The target is a DUF2922 domain-containing protein from Lachnospiraceae, possibly just one domain of it: MEITKRSLVLVFGTPAGKEETITISNPGESLEGTQIKAVMDTVLATGAVGEKSAVDSIVGAKYVIQQVDEVNLEQA

The starting binder is a 120-residue nanobody: QVKLQQSGGGLVQPGGSLRLSCAASESISDVIAIGWYRQAPGNQRELVATILNRVGTIYADSVKGRFTISRDNAKNTVYLQMNNLEPGDTAVYYCNLNRYNPYGKPESYWGQGTQVTVSS

Predicted structure:
Amino acid sequence: MEITKRSLVLVFGTPAGKEETITISNPGESLEGTQIKAVMDTVLATGAVGEKSAVDSIVGAKYVIQQVDEVNLEQA
Amino acid sequence: QVKLQQSGGGLVQPGGSLRLSCAASESISDVIAIGWYRQAPGNQRELVATILNRVGTIYADSVKGRFTISRDNAKNTVYLQMNNLEPGDTAVYYCNLNRYNPYGKPESYWGQGTQVTVSS
């Protein structure tokens, strides 16, 4: 079992009630929730997130992890 | 009060390259975020690239693979290398820095803007 990808997904809300996300493909390894919150607050304060919609709220943040388990076709 | 001095814009042909610089009047090693936004006439300001200190780096989808953000903490300077420029990249580019003030609150600072024009 091997982790092949770990992403940090920041989820924001829009005035229209939709969600917009920002995905960081190589996040820092030992991030605290307060560091991530500070970044999300900064994104809101600058007002320039998403190509089609401004965001006005924070929904949450999550890691998305992909794992690949190779199957050995030569053994039973 | 952090002052941000930008340089490096100009007129370039499609396919060309430019490098933008933004020098901060104070240390950038411990900021929350430092990066680049752009605004074309009649449009909203949009993210181009930003370094989220110790968290990671974000690029807009429209510039991935063509633009590279970097920084030199010793010179308190952030750079945007823009390759394979397209007419759609024409905009005023703004440097942005976010940090905690002495009271522990986030504050945002903006550079003066640098025009980048891509046309034949």
């Amino acid at each position: 079992m091997e982790i092949t990808k770990r992403s940090l997904v920041l989820v924001f809300g829009t005035p229209a009630g939709k969600e917009e996300t920002i995905t960081i493909s190589n996040p820092g390894e030992s991030l605290e929730g307060t560091q991530i919150k500070a970044v999300m607050d900064t994104v809101l304060a600058t007002g320039a997130v998403g190509e089609k919609s401004a965001v006005d709220s924070i929904v949450g943040a999550k890691y998305v992890i992909q794992q690949v388990d190779e199957v050995n076709l030569e053994q039973a | 009060q952090v002052k941000l001095q930008q340089s490096g814009g100009g007129l370039v042909q499609p396919g060309g390259s430019l490098r933008l610089s933004c020098a901060a009047s104070e240390s950038i090693s411990d900021v929350i975020a430092i990066g680049w936004y752009r605004q074309a006439p009649g449009n909203q300001r949009e993210l181009v690239a930003t370094i989220l200190n110790r968290v990671g780096t974000i690029y807009a989808d429209s510039v991935k693979g063509r633009f590279t953000i970097s920084r030199d903490n010793a010179k308190n300077t952030v750079y945007l290398q823009m390759n394979n420029l397209e007419p759609g990249d024409t905009a005023v580019y703004y440097c942005n820095l976010n940090r905690y003030n002495p009271y522990g609150k986030p504050e945002s600072y903006w550079g003066q803007g640098t025009q980048v024009t891509v046309s034949s």

The site of interest combines a helical stretch of the target, from Q35 to T46, with strand residues L8 and I22 to I24 and loop residues such as G28, L31, A48 and V49. Numbering runs sequentially along each chain, with no antibody scheme. All structures and binding effects here are computed, not measured. Each step mutates the binder and is compared with the working design, the best so far. At first that is the starting nanobody, which cannot be placed reliably on the target.

Q: What follows from R to G at position 54 and V to I at position 55, both in CDR2?

A: The pair is predicted to be neutral and is not kept. Removing a charged side chain and enlarging its hydrophobic neighbour leaves the binder's placement just as uncertain.

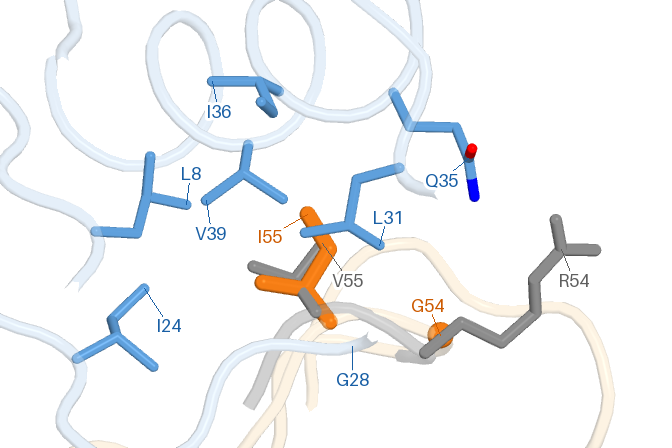
Binder mutations R54G and V55I with target G28, L31, Q35 and V39; in the close-ups, old side chains are gray, new ones orange and target residues blue. Throughout, dashed lines are the polar contacts of just the one model drawn; the discussion ignores those that don't recur across predictions.

Q: What about L to F at position 52 and I to L at position 58, also in CDR2?

A: The variant ranks higher and becomes the working design. A credible pose emerges, with F52 against the target's helical V39 and T42, and L58 against its strand residue I22. Both probably suit these largely nonpolar surfaces, though their contributions cannot be separated.

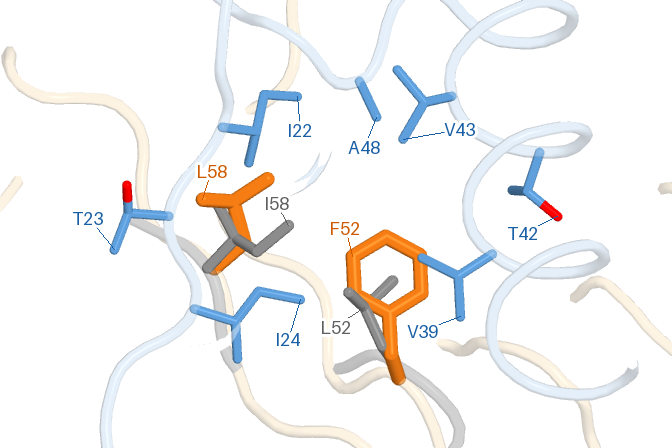
L52F and I58L with target I22, I24, V39 and T42.

Q: How does CDR2 respond to F to V at position 52 and G to H at position 56?

A: Predicted affinity is much lower, and the variant is dropped. F52 lay against target V39 and T42, and G56 grazed I24; now no dependable pose remains. Valine may be too short to replace the ring, or histidine too bulky for the glycine's place.

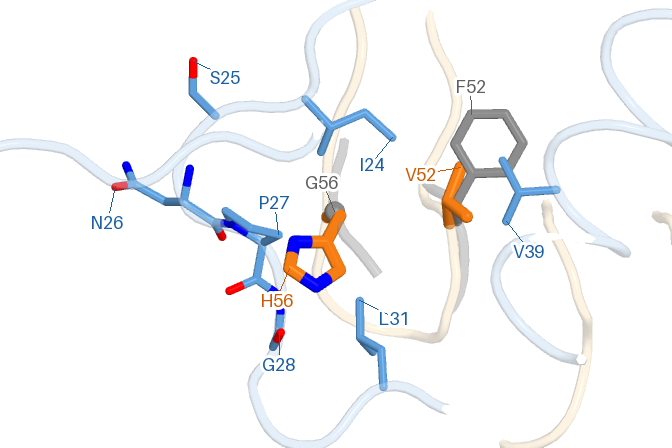
F52V and G56H laid onto the earlier pose, with target I24, G28 and V39.

Q: What comes of I to R at position 32, in CDR1, and N to L at position 98, in CDR3?

A: The combination is predicted to be strongly deleterious and is discarded. I32 rested on target A38 and N98 on T42, but the variant has no trustworthy placement. A long, charged arginine may fit poorly against alanine, and leucine gives up asparagine's polar amide.

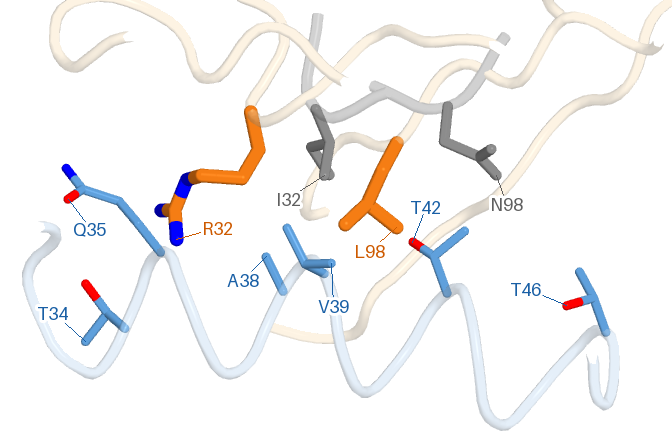
I32R and N98L with target Q35, A38, V39 and T42.

Q: Suppose the mutations are I to L at position 32 and F to M at position 52?

A: This ranks lower and is set aside. The contacts with target A38, V39 and T42 give way to an uncertain pose. Both replacements are hydrophobic, which suggests that side-chain shape matters too.

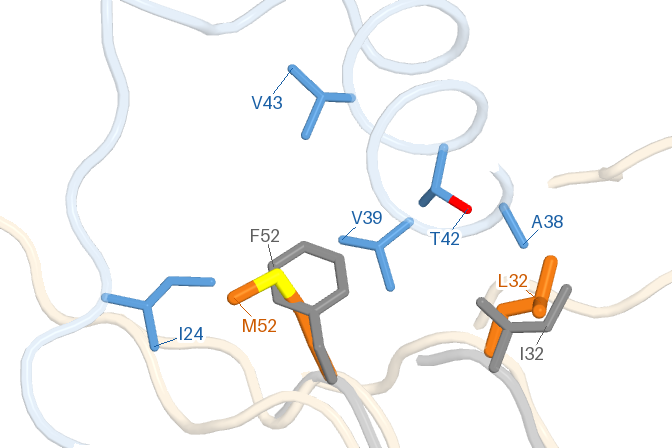
I32L and F52M with target A38, V39 and T42.

Q: What is the effect of S to A at position 29, in CDR1, and R to E at position 54?

A: They are predicted to be helpful, and both are carried forward. Position 29 has no lasting contact either way, and E54 skims target G28, L31 and Q35 as arginine did. Elsewhere, binder V55 gains contact with Q35, and binder E46 no longer sits near the like-charged target E51. The benefit may therefore be indirect.

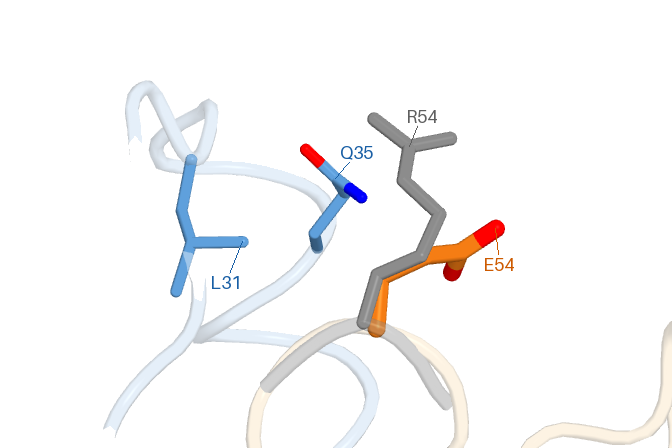
R54E with target L31 and Q35.

Q: What happens with V to I at position 55 and G to D at position 56?

A: Predicted affinity is lower, so neither stays. V55 made a backbone-to-backbone hydrogen bond with target G28 and nestled against L31, Q35 and V39. The variant takes a different pose, with I55 disengaged and D56 against target S30 and L31, whereas glycine brushed I24 and N26. This turn may have little room for larger residues.

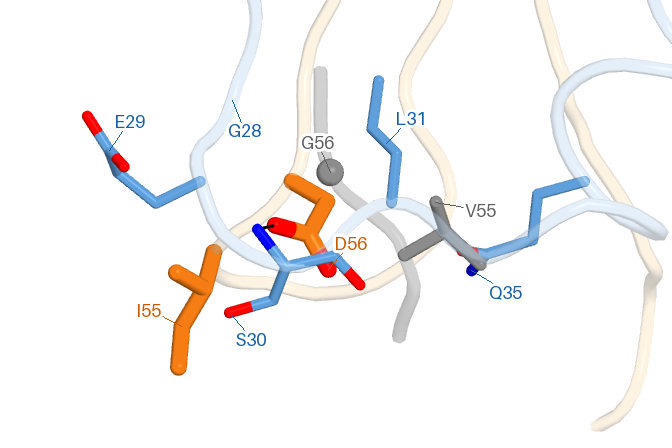
V55I and G56D, with the old binder laid onto the new pose, beside target G28, S30, L31 and Q35.

Q: How do A to S at position 29 and F to L at position 52 fare?

A: These two reversions rank lower and are not adopted. Position 29 remains clear of the target. In the working design F52 reaches target V39 and V43, while leucine reaches only V39, a plausible cost of the smaller side chain.

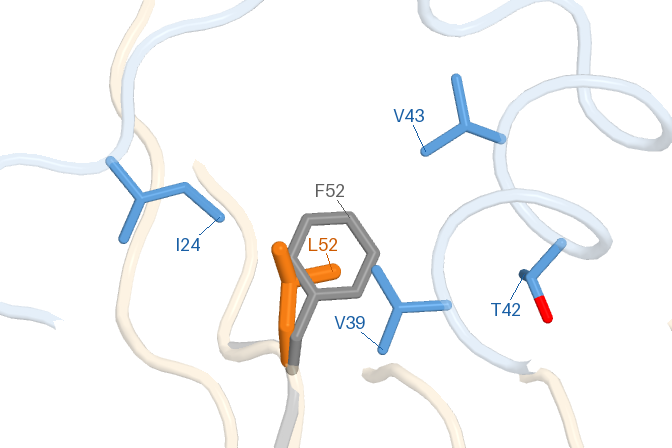
F52L with target I24, V39, T42 and V43.

Q: And V to Y at position 55 with Y to G at position 100, in CDR3?

A: The pair is predicted to be harmful and is left behind. The binder sits differently, losing V55's hydrogen bond to target G28, its packing with L31, Q35 and V39, and Y100's contact with A38. Tyrosine may be too large for valine's niche, while glycine has no side chain to cover A38.

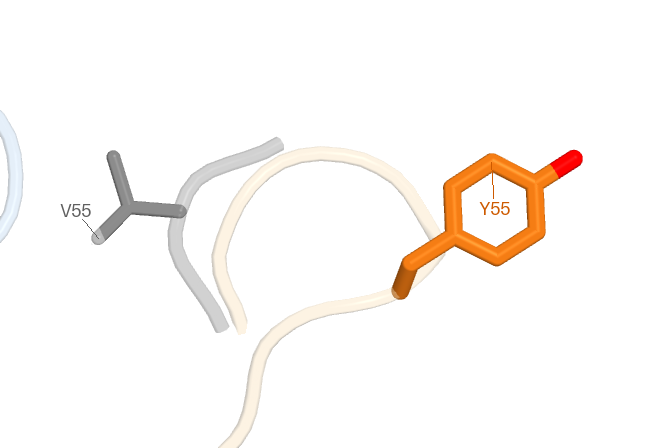
V55Y, with the old binder laid onto the new pose and no target residue near enough to draw.

Q: What do P to R at position 106 and S to E at position 108 do in CDR3?

A: Predicted affinity is higher, and both join the working design. R106 lightly touches target D41, T42 and A45, where proline had no regular contact. E108 hydrogen-bonds to target T46, which serine only grazed. Binder I32 also gains target V39, although binder Y37 loses its hydrogen bond to T46. The longer polar side chains probably reach the helix more easily, and arginine's charge may suit D41.

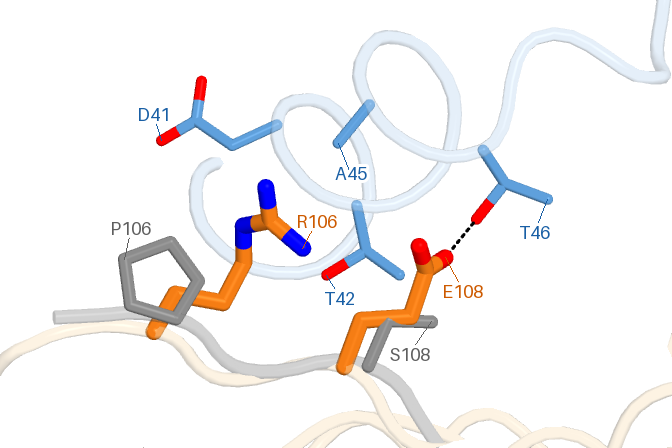
P106R and S108E with target D41, T42, A45 and T46.

Q: What results from T to I at position 57, in CDR2, and P to E at position 102, in CDR3?

A: The pair is predicted to be harmless but brings no gain, so the working design stands. Position 57 just brushes target I24 with either residue, and position 102 stays unengaged, consistent with both being peripheral.

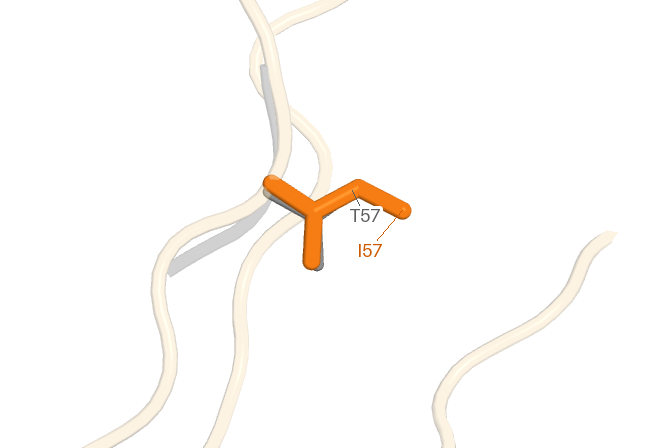
T57I, with no target residue near enough to draw.

Q: Where do N to G at position 53, in CDR2, and K to R at position 105, in CDR3, lead?

A: They are predicted to be beneficial and are both retained. Neither position holds a contact with the target before or after, so contacts do not explain the gain. Glycine might ease the backbone turn beside F52, but that is conjecture.

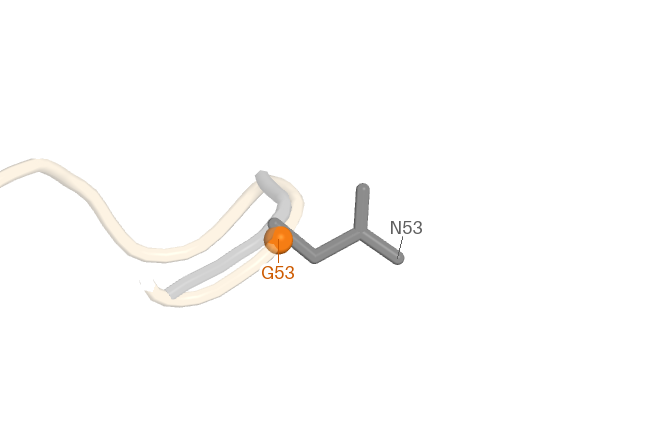
N53G, with no target residue near enough to draw.

Q: What about F to L at position 52 with G to N at position 53?

A: The variant ranks far lower and is dropped. Leucine keeps target V39 but loses V43, and the binder's framework L47 parts from target V49. Position 53 still makes no contact. Thinner hydrophobic packing is a likely cause, perhaps compounded by undoing the glycine.

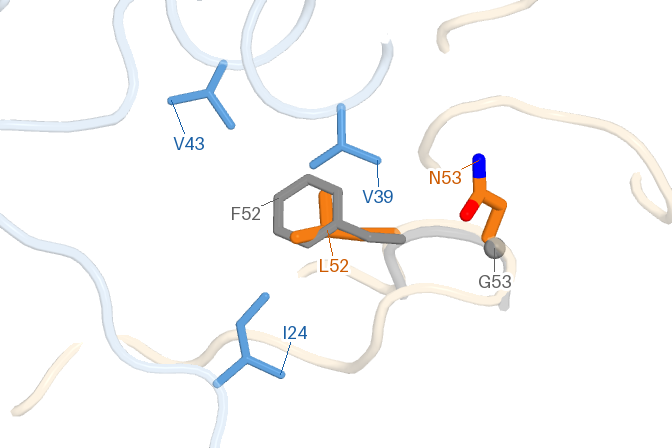
F52L and G53N with target I24, V39 and V43.

Q: How does the binder take L to K at position 58 and Y to R at position 100?

A: Predicted affinity is lower, and the working design is unchanged. K58 still lies against target I22, but R100 only skims A38, which tyrosine covered. Both mutations bring charge to nonpolar target residues, probably a poor exchange.

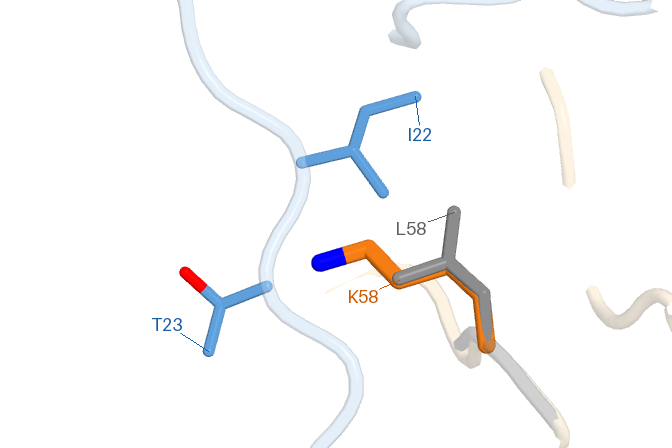
L58K with target I22 and T23.

Q: What follows from F to L at position 52 and E to D at position 54?

A: This pair is predicted to be deleterious and is not kept. D54 has glutamate's light contacts with target G28, L31 and Q35, while L52 again misses V43. Binder V55 also loses target Q35, and framework W110 loses target T46. Every return to leucine has ranked lower, implicating the missing ring, though always alongside another mutation.

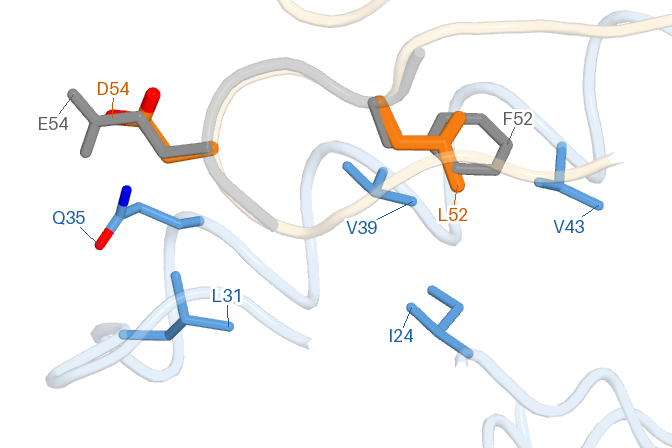
F52L and E54D with target L31, Q35, V39 and V43.

Q: What comes of L to Q at position 58 and N to L at position 96, in CDR3?

A: The variant ranks much lower and is discarded. Q58 still meets target I22, and position 96 still grazes T46. However, binder L47 and W110 lose target V49 and T46, and binder E46 again approaches target E51. A new hydrogen bond from binder S62 to E51 apparently cannot offset the lost packing and likely repulsion.

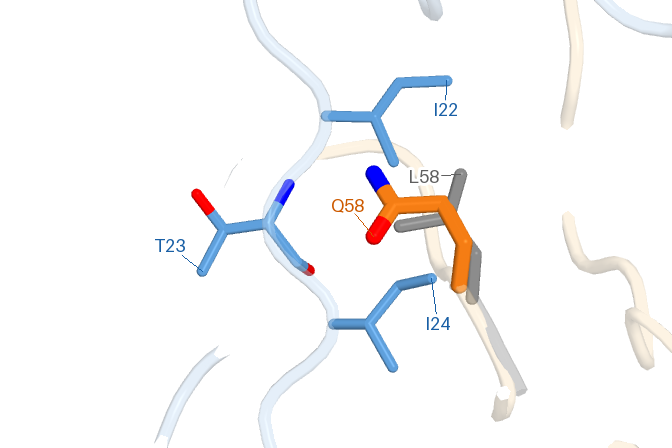
L58Q with target I22, T23 and I24.

Q: Suppose the mutations are I to E at position 32 and T to Y at position 57?

A: They are predicted to be very harmful and are set aside. The pose shifts: I32's packing with target A38 and V39 becomes glancing contact with T34, Q35 and A38, while Y57 brushes I24, P27 and G28. Binder R106 gains a hydrogen bond to target T42, but binder Y37, L47 and N98 lose T46, V49 and T42 respectively. As with arginine earlier, charge at position 32 seems ill-suited to this nonpolar patch.

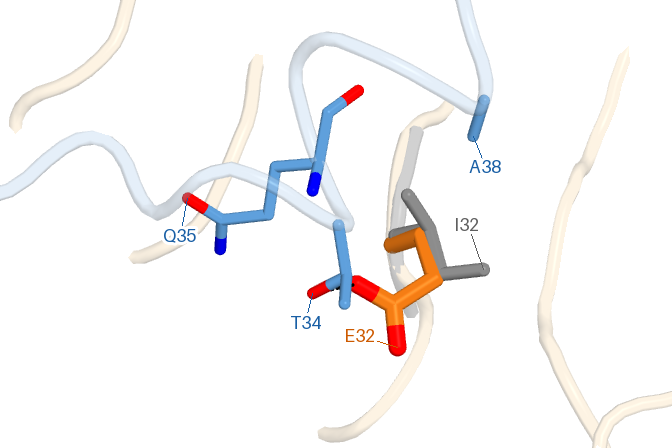
I32E, with the old binder laid onto the new pose, beside target T34, Q35 and A38.

Q: What happens with T to R at position 57 and L to F at position 58?

A: Predicted affinity is far lower, so neither is adopted. T57 skimmed target I24 and L58 rested on I22, but the variant cannot be placed reliably. The added bulk may crowd the target's strand.

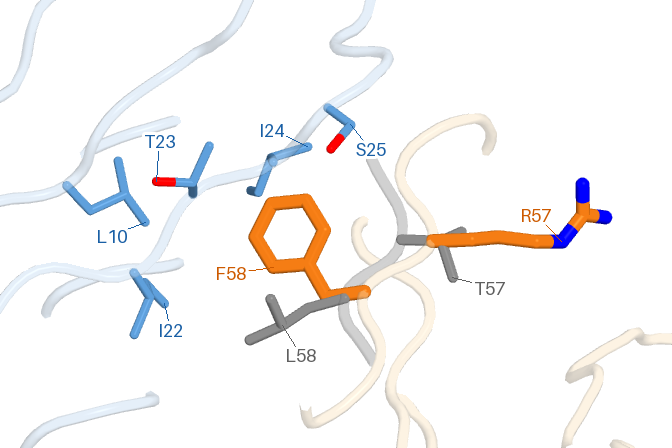
T57R and L58F laid onto the earlier pose, with target I22, T23 and I24.

Q: How do I to L at position 32 and F to I at position 52 fare?

A: The variant ranks far lower and is dropped. In a shifted pose, L32 keeps target A38 but loses V39, and I52 trades V43 for L31 and Q35 while keeping V39. Binder Y37, R45 and T50 find new packing, but binder L47 loses target V49, and V55 loses L31 and its hydrogen bond to G28. Hydrophobic substitutes of another shape seem unable to hold the same arrangement.

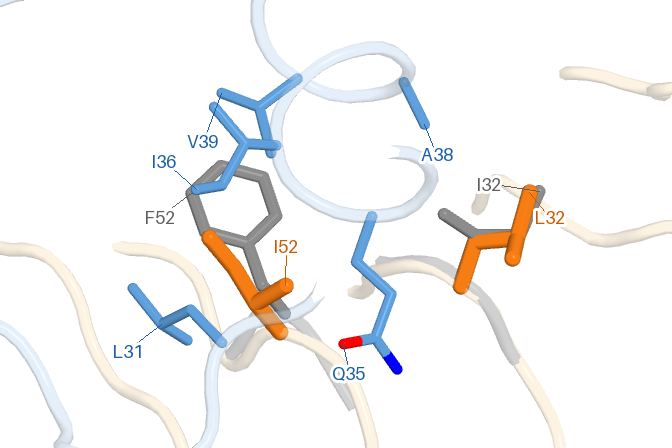
I32L and F52I, with the old binder laid onto the new pose, beside target L31, Q35, A38 and V39.

The best design overall comes from step 12 and carries A29, F52, G53, E54, L58, R105, R106 and E108. It ranks far higher than the start, with a moderately confident predicted interface: QVKLQQSGGGLVQPGGSLRLSCAASESIADVIAIGWYRQAPGNQRELVATIFGEVGTLYADSVKGRFTISRDNAKNTVYLQMNNLEPGDTAVYYCNLNRYNPYGRREEYWGQGTQVTVSS

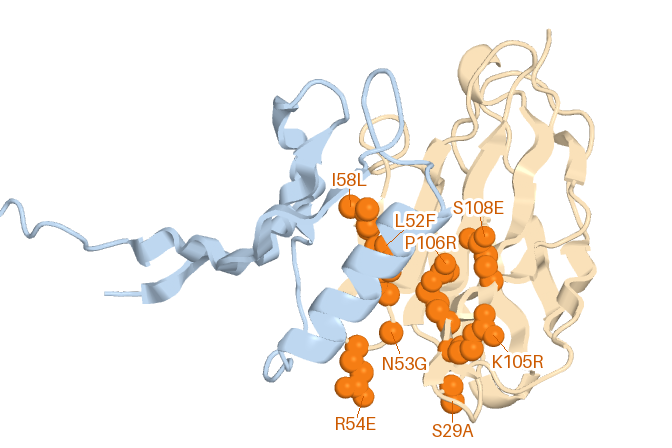
The final complex, with the target pale blue, the binder pale orange and side chains that differ from the start as orange spheres.

The predictions favor a binder that covers the target's helix with closely fitted nonpolar side chains: phenylalanine at 52 against V39 and V43, isoleucine at 32 against A38 and V39, and tyrosine at 100 over A38. A compact valine at 55, followed by glycine, fits among target L31, Q35 and V39 and bonds through its backbone to G28. Leucine at 58 covers target I22.

Toward the helix's end, the predictions favor polar partners, with binder N98 against target T42, E108 hydrogen-bonded to T46 and framework R45 bonded to the T46 backbone. The framework also supplies packing, from Y37 on target T46 and A48, W110 on T46, and L47 on V49.

Because mutations came in pairs, individual preferences remain inferences. The predictions disfavor charge at binder positions 32, 58 and 100, smaller replacements for F52, extra bulk at 55, 56 or 58, and poses that bring binder E46 close to target E51.